The target is a pyridoxamine 5'-phosphate oxidase N-terminal domain-containing protein from Micrococcales.

Target sequence: MTAYEDASPASDADWTRLGAESFVSLGTFRKNGEVVSTPVWIAPDGAALVVTTERSTGKVKRLRRNARVVLQPCSRMGKVEPGAPLVKAVAVVTDTAAAERSATDALGKKYGFQFRAFLTVERFVRRLQRRPGERVILRITRRGAGDDGAD

Starting nanobody, numbered sequentially along the chain: QVQLQESGGGLVQAGGSLRLSCAASGGTSGIDLMGWFRQAPGKEREFVAASITSRGTTYYADSVRGRFTISRDNAKNTVYLEMNSLKPEDTAVYYCAALSGLFNRGIDDDMFFFWGQGTQVTVSS

Co-folded model of the target and the binder:
Amino acid sequence: MTAYEDASPASDADWTRLGAESFVSLGTFRKNGEVVSTPVWIAPDGAALVVTTERSTGKVKRLRRNARVVLQPCSRMGKVEPGAPLVKAVAVVTDTAAAERSATDALGKKYGFQFRAFLTVERFVRRLQRRPGERVILRITRRGAGDDGAD
Amino acid sequence: QVQLQESGGGLVQAGGSLRLSCAASGGTSGIDLMGWFRQAPGKEREFVAASITSRGTTYYADSVRGRFTISRDNAKNTVYLEMNSLKPEDTAVYYCAALSGLFNRGIDDDMFFFWGQGTQVTVSS
Repeated sequence: MTAYEDASPASDADWTRLGAESFVSLGTFRKNGEVVSTPVWIAPDGAALVVTTERSTGKVKRLRRNARVVLQPCSRMGKVEPGAPLVKAVAVVTDTAAAERSATDALGKKYGFQFRAFLTVERFVRRLQRRPGERVILRITRRGAGDDGAD
Repeated sequence: QVQLQESGGGLVQAGGSLRLSCAASGGTSGIDLMGWFRQAPGKEREFVAASITSRGTTYYADSVRGRFTISRDNAKNTVYLEMNSLKPEDTAVYYCAALSGLFNRGIDDDMFFFWGQGTQVTVSS
């Protein structure tokens, strides 16, 4: 049994809570079914939740093979309180300009100057490293009750 | 766990100089960059200057270029901001910032900012 199979479909309340949390633990899966969880910034964008990360991270690599994710409220350092809901979802890596703008606006609205400061510093550092530092957006949609059984 | 403590703010006349200090403590081995942001009354917090821990490479906002100098003491995990030719427009709360996870992060780590509590700089005309 994977952590995904143990997770629950999101209730409306859980989904709303996840979008409001300062940090959410995002679980992505290795080939062998092992979950790798990392704390992320997350924001609501319509019916979806959006996360920004770098293209080169392990979470992006895993999502290209397996779009299933698990989500759970956490602290900045990834600590999960007992009883926190473990929610299943699907994450798609998007690179369209419209989706990136929409997600960036949602994250900027939620996190304010911290998000803008982060982007500013990242831009300068990428220039110095001469690496193509591409940000990608994870667009996360919830799984309804019953969706996983047929899918 | 990283804690940042600013000092050196104060009141100075236009054209004067001040030197800010920021000491980092508590798990500092993962810090890749330290720098300064500022927030003037009625404005959003903006970037001022940053220094890359491993290389000493520096970067400045255009508004302070040529007047401000950032420097580091790696042994003390401390960054300094030498502010010269100060203008009333430089009046702000100056915040130290540290960024971890930029160069030595694991494949799944994300970058995180840590912030100081700020020090007031007031430049009178």

All structures and binding outcomes here are computed predictions, not measurements.

The first step is D110P, in the binder's CDR3. Its predicted affinity class: improved. The starting nanobody cannot be placed on the target with confidence, whereas the variant rests P110 against target P39. Proline removes a charge and restricts the backbone, and either effect may help the loop settle on a nonpolar surface. This variant becomes the parent sequence, on which the next step builds.

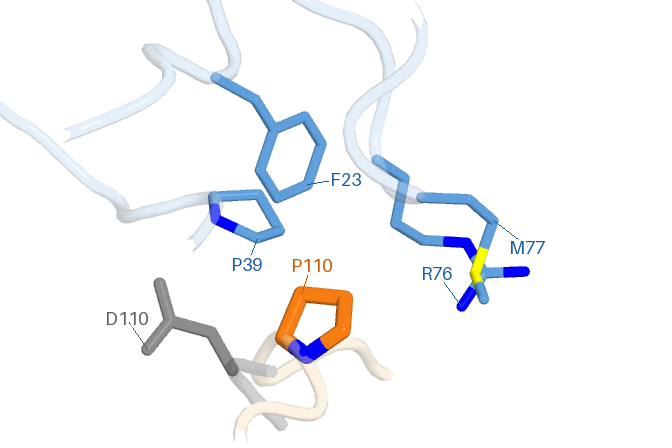
D110P near target F23, P39, R76 and M77, with the old binder laid onto the new pose (old side chain gray, new orange, target residues blue). These views use one predicted model apiece and draw its polar contacts as dashes; only those that persist from model to model count as bonds in the text.

The predicted affinity of the L102R+R105N variant, set against the parent sequence, comes out about even. Position 102 loses target V125. Position 105 gives up a hydrogen bond to target Q129, escapes the like charge of target R131, and makes a backbone hydrogen bond with target R126. The pose shifts and adds contacts elsewhere, so gains may offset losses. Neither substitution is kept.

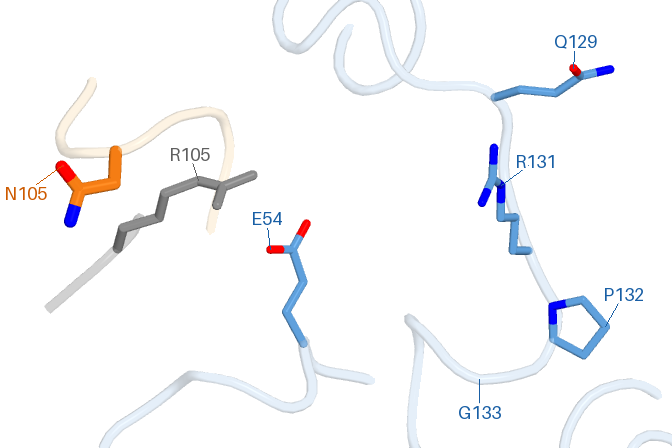
R105N with target E54, Q129, R131 and P132.

L33F+I52V+L99V+F113A, compared with the parent sequence, is predicted to reduce affinity sharply. Beforehand, binder L33, L99 and F113 together cover A117, F118 and V121 on a target helix, while I52 only grazes target V125. Afterward there is no reliable pose. Shrinking positions 99 and 113 plausibly hollows out this hydrophobic contact, but the four changes cannot be separated. All are dropped.

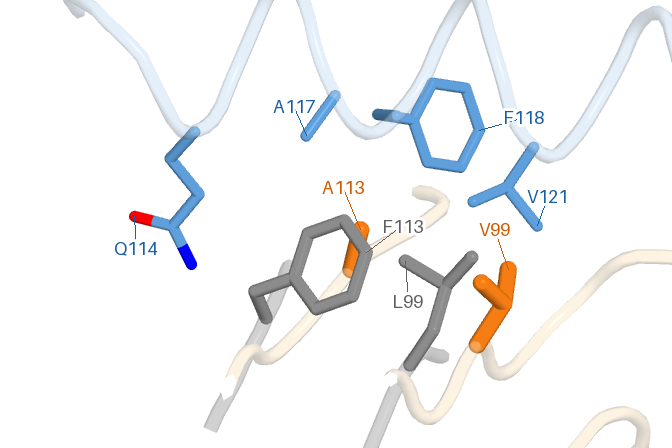
F113A+L99V with target Q114, A117, F118 and V121.

Next is the binder carrying L99R+F103Y, which underperforms the parent sequence in modelled binding. As the pose shifts, position 99 moves from target F118 to V125, and binder residues 102 and 103 both lose their hold on V125. A charged arginine probably suits the aromatic F118 less well than leucine does, though the tyrosine may contribute. The parent sequence stays.

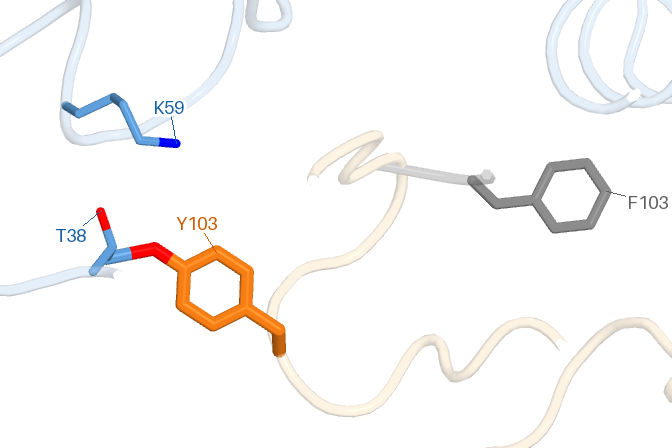
F103Y near target T38 and K59, with the old binder laid onto the new pose.

For F114G, the predicted binding verdict is unfavorable. Binder F114 lies against target R76, and with glycine the complex has no dependable arrangement. An aromatic ring offers arginine a broad face to lean on, while glycine removes that face and loosens the backbone. Either could explain the loss, and F114 is retained.

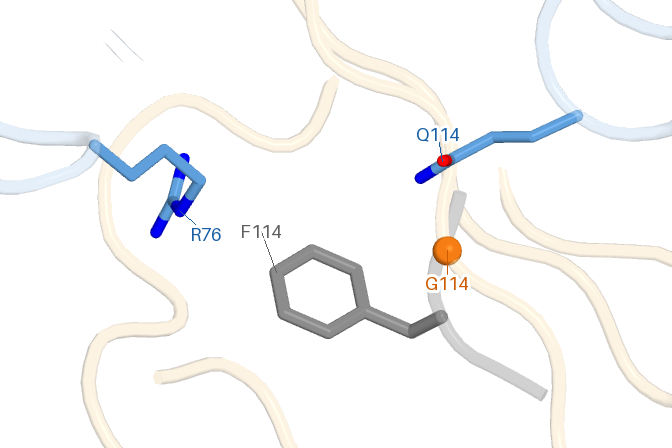
F114G with target R76 and Q114.

The predicted affinity class for R105K+M111P: improved. P111 keeps methionine's contacts with target W41 and F118. K105 has no stable partner, leaving both the bond to target Q129 and the repulsion from target R131. Elsewhere, binder D108 gains a salt bridge to target K59 and P110 reaches target F23, while L102 and F103 ease off target V125. Two consecutive prolines may hold the loop in a shape that fits these aromatic rings. Both substitutions enter the parent sequence.

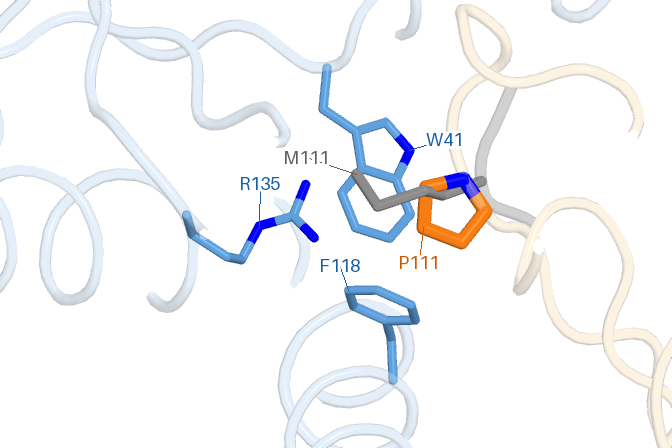
M111P with target W41, F118 and R135.

The computed affinity of S100Y+D108E comes out roughly level with the parent sequence. Tyrosine, like serine, only brushes target R76. The longer E108 keeps the salt bridge to target K59, adds one to R62, and hydrogen bonds to the target backbone at G58 and K59. These extra bonds bring no clear benefit, perhaps because they replace bonds to water. The pair is set aside.

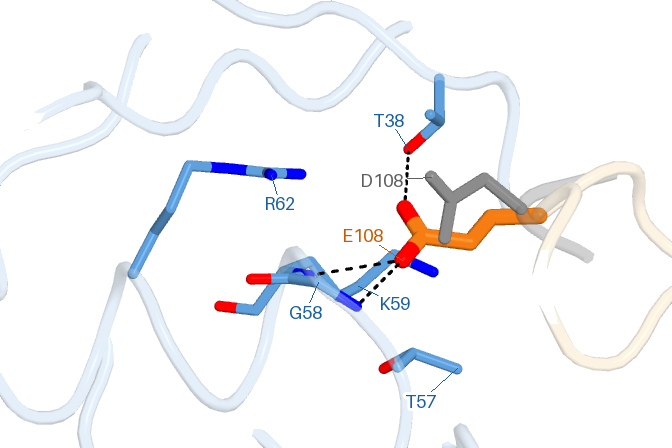
D108E with target T38, T57, G58, K59 and R62.

D109F, compared with the parent sequence, is predicted to preserve affinity. Aspartate hardly reaches target P39, whereas phenylalanine sits against both P39 and M77. The nonpolar match looks reasonable, so the contacts do not explain the lack of gain. The parent sequence is unchanged.

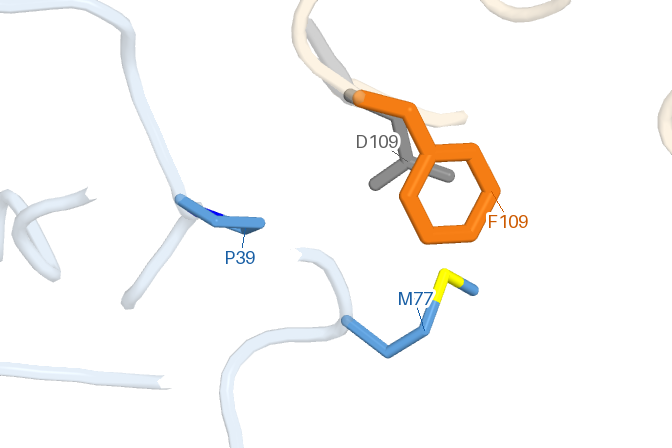
D109F with target P39 and M77.

The binder carrying F112I+F113D falls far below the parent sequence in predicted binding. Binder F112 had contacted target F23, R76 and Q114, and binder F113 had covered target A117, F118 and V121. The variant has no trustworthy pose. Placing aspartate against that hydrophobic helix is likely costly, and losing the ring at 112 may add to the cost. Both are discarded.

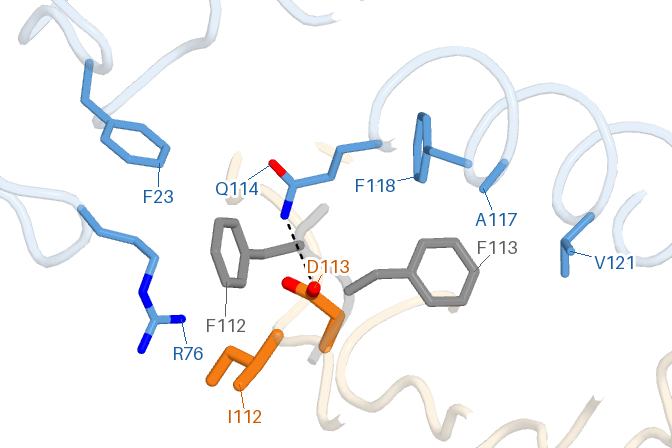
F112I+F113D with target F23, R76, Q114, A117, F118 and V121.

For Y59D+L102A, the modelled verdict is unfavorable. In CDR2, Y59 spans target F124, V125 and L128. Aspartate keeps only F124 and adds a salt bridge to target R127. Position 102, previously in light contact, now meets target F118. The ion pair apparently cannot replace tyrosine's broad surface, though Y59D is not tested alone. Neither is carried forward.

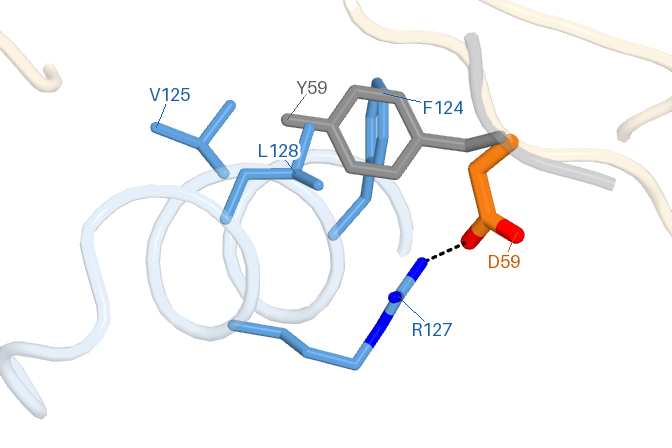
Y59D with target F124, V125, R127 and L128.

The expected affinity class for D108N+F113V: essentially unaltered. N108 loses the salt bridge to target K59. V113 covers less of the target helix but retains F118 and the backbone hydrogen bond to Q114. New contacts from binder L102, F103 and W115 may compensate. A smaller hydrophobic residue thus seems tolerable at 113, and the salt bridge dispensable. The parent sequence stands.

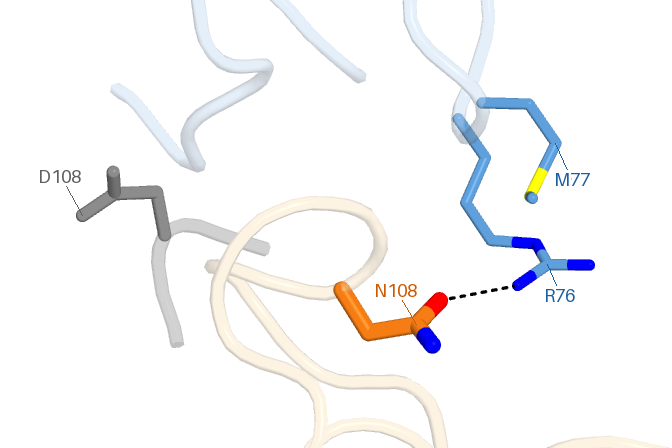
D108N near target R76 and M77, with the old binder laid onto the new pose.

The predicted affinity of R55K+P111M, set against the parent sequence, comes out behind. Position 55 makes no lasting contact with either side chain. Methionine at 111 keeps target F118 but loses W41, and in the shifted pose binder F47 leaves target V121 and L99 leaves target F118. This supports the inference that P111 organizes the loop, and the pair is rejected.

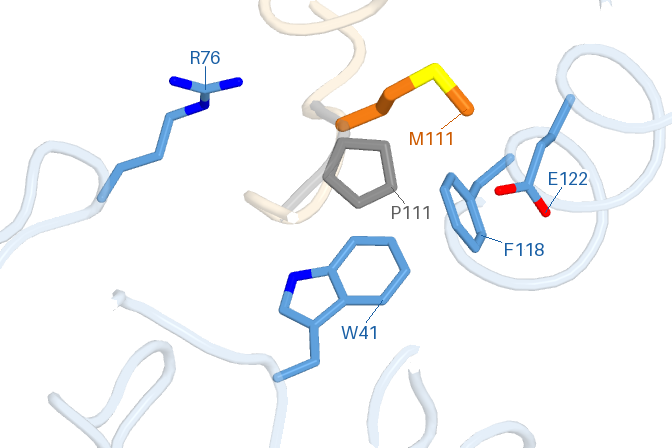
P111M with target W41, R76, F118 and E122.

I107E+D109F+F112Y+F113L is predicted to enhance affinity greatly over the parent sequence. Where I107 had no regular partner, E107 meets target T57 and hydrogen bonds to the backbone of target G58. F109 lies against target R76 and M77, Y112 keeps the former ring's partners, and L113 retains target A117 and the backbone bond to Q114. Binder S100 and G106 gain hydrogen bonds to target R76 and K59, respectively.

A carboxylate suits the exposed backbone amides at the start of a helix, which may be what E107 exploits. D109F was neutral alone, so the gain probably requires at least one of the others. All four join the parent sequence.

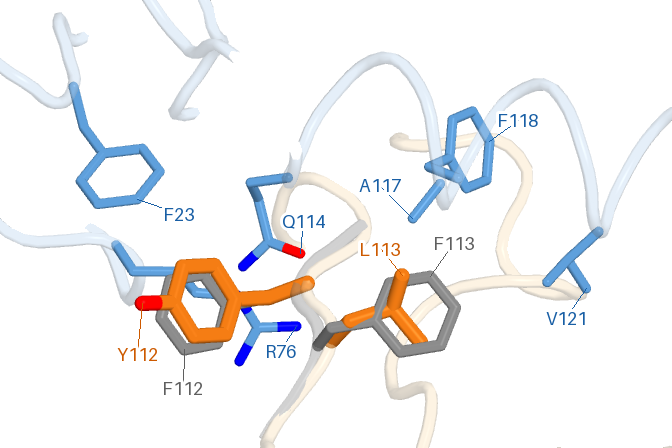
F112Y+F113L with target F23, R76, Q114, A117, F118 and V121.

The binder carrying P110D+L113F underperforms the parent sequence by a wide margin in modelled binding. P110 nestles among target F23, P39, W41 and R76, with a backbone hydrogen bond to R76, while aspartate only skims the surface. Phenylalanine at 113 regains target F118 and V121 and served in earlier parent sequences. The likelier cause is therefore a charged, more flexible residue in proline's largely nonpolar site. Neither reversion is kept.

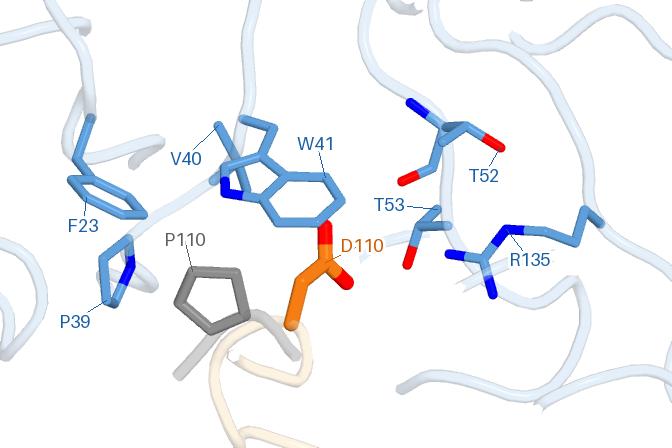
P110D with target F23, P39, V40, W41 and R135.

For S100V+G106F, the predicted verdict is favorable. F106 keeps glycine's backbone hydrogen bond to target K59 and sets its ring among target W41, T52, T53, F118 and R135. V100 gives up serine's hydrogen bond to target R76, and binder P110 also loses R76. Filling space that glycine left empty plausibly outweighs these losses, although neither substitution is isolated. Both are kept.

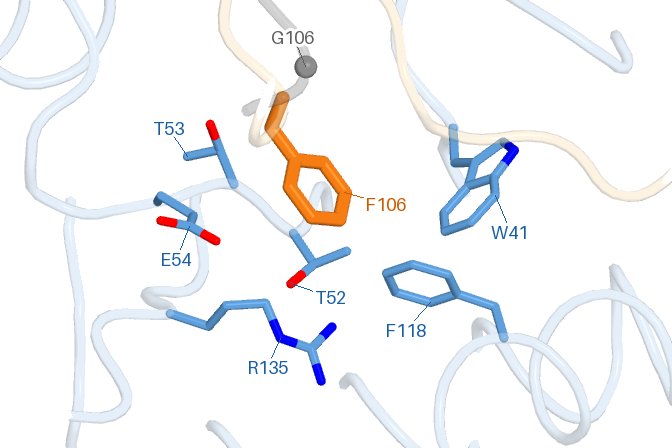
G106F with target W41, T52, T53, E54, F118 and R135.

The best design overall carries S100V+R105K+G106F+I107E+D109F+D110P+M111P+F112Y+F113L. It has a confidently modelled interface and is predicted to bind far better than the starting nanobody.

Final sequence: QVQLQESGGGLVQAGGSLRLSCAASGGTSGIDLMGWFRQAPGKEREFVAASITSRGTTYYADSVRGRFTISRDNAKNTVYLEMNSLKPEDTAVYYCAALVGLFNKFEDFPPYLFWGQGTQVTVSS

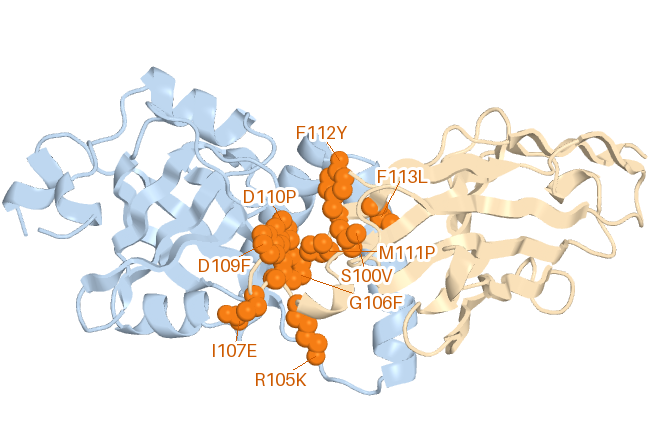
The final complex, with the target pale blue, the binder pale orange and side chains that differ from the start as orange spheres.

For this target, the predictions favor a stiff, largely hydrophobic CDR3. Prolines at binder 110 and 111 fit the target surface formed by F23, P39, W41 and F118. Aromatic rings are favored at binder 106, beside target W41, and at 112 and 114, beside target R76. The target helix from A117 to V125 calls for nonpolar cover from binder L33, F37, F47, Y59 and L99, and from position 113, where leucine, phenylalanine and valine all appear acceptable. Hydrogen bonds involving backbone atoms tie binder 106, 107 and 113 to target G58, K59 and Q114, with glutamate favored at 107. Many of these preferences are inferred from substitutions made together.

The predictions disfavor charge at binder 59, 99, 110 and 113, replacing either proline, and stripping the ring from 114. Extra salt bridges from position 108 appear to offer little.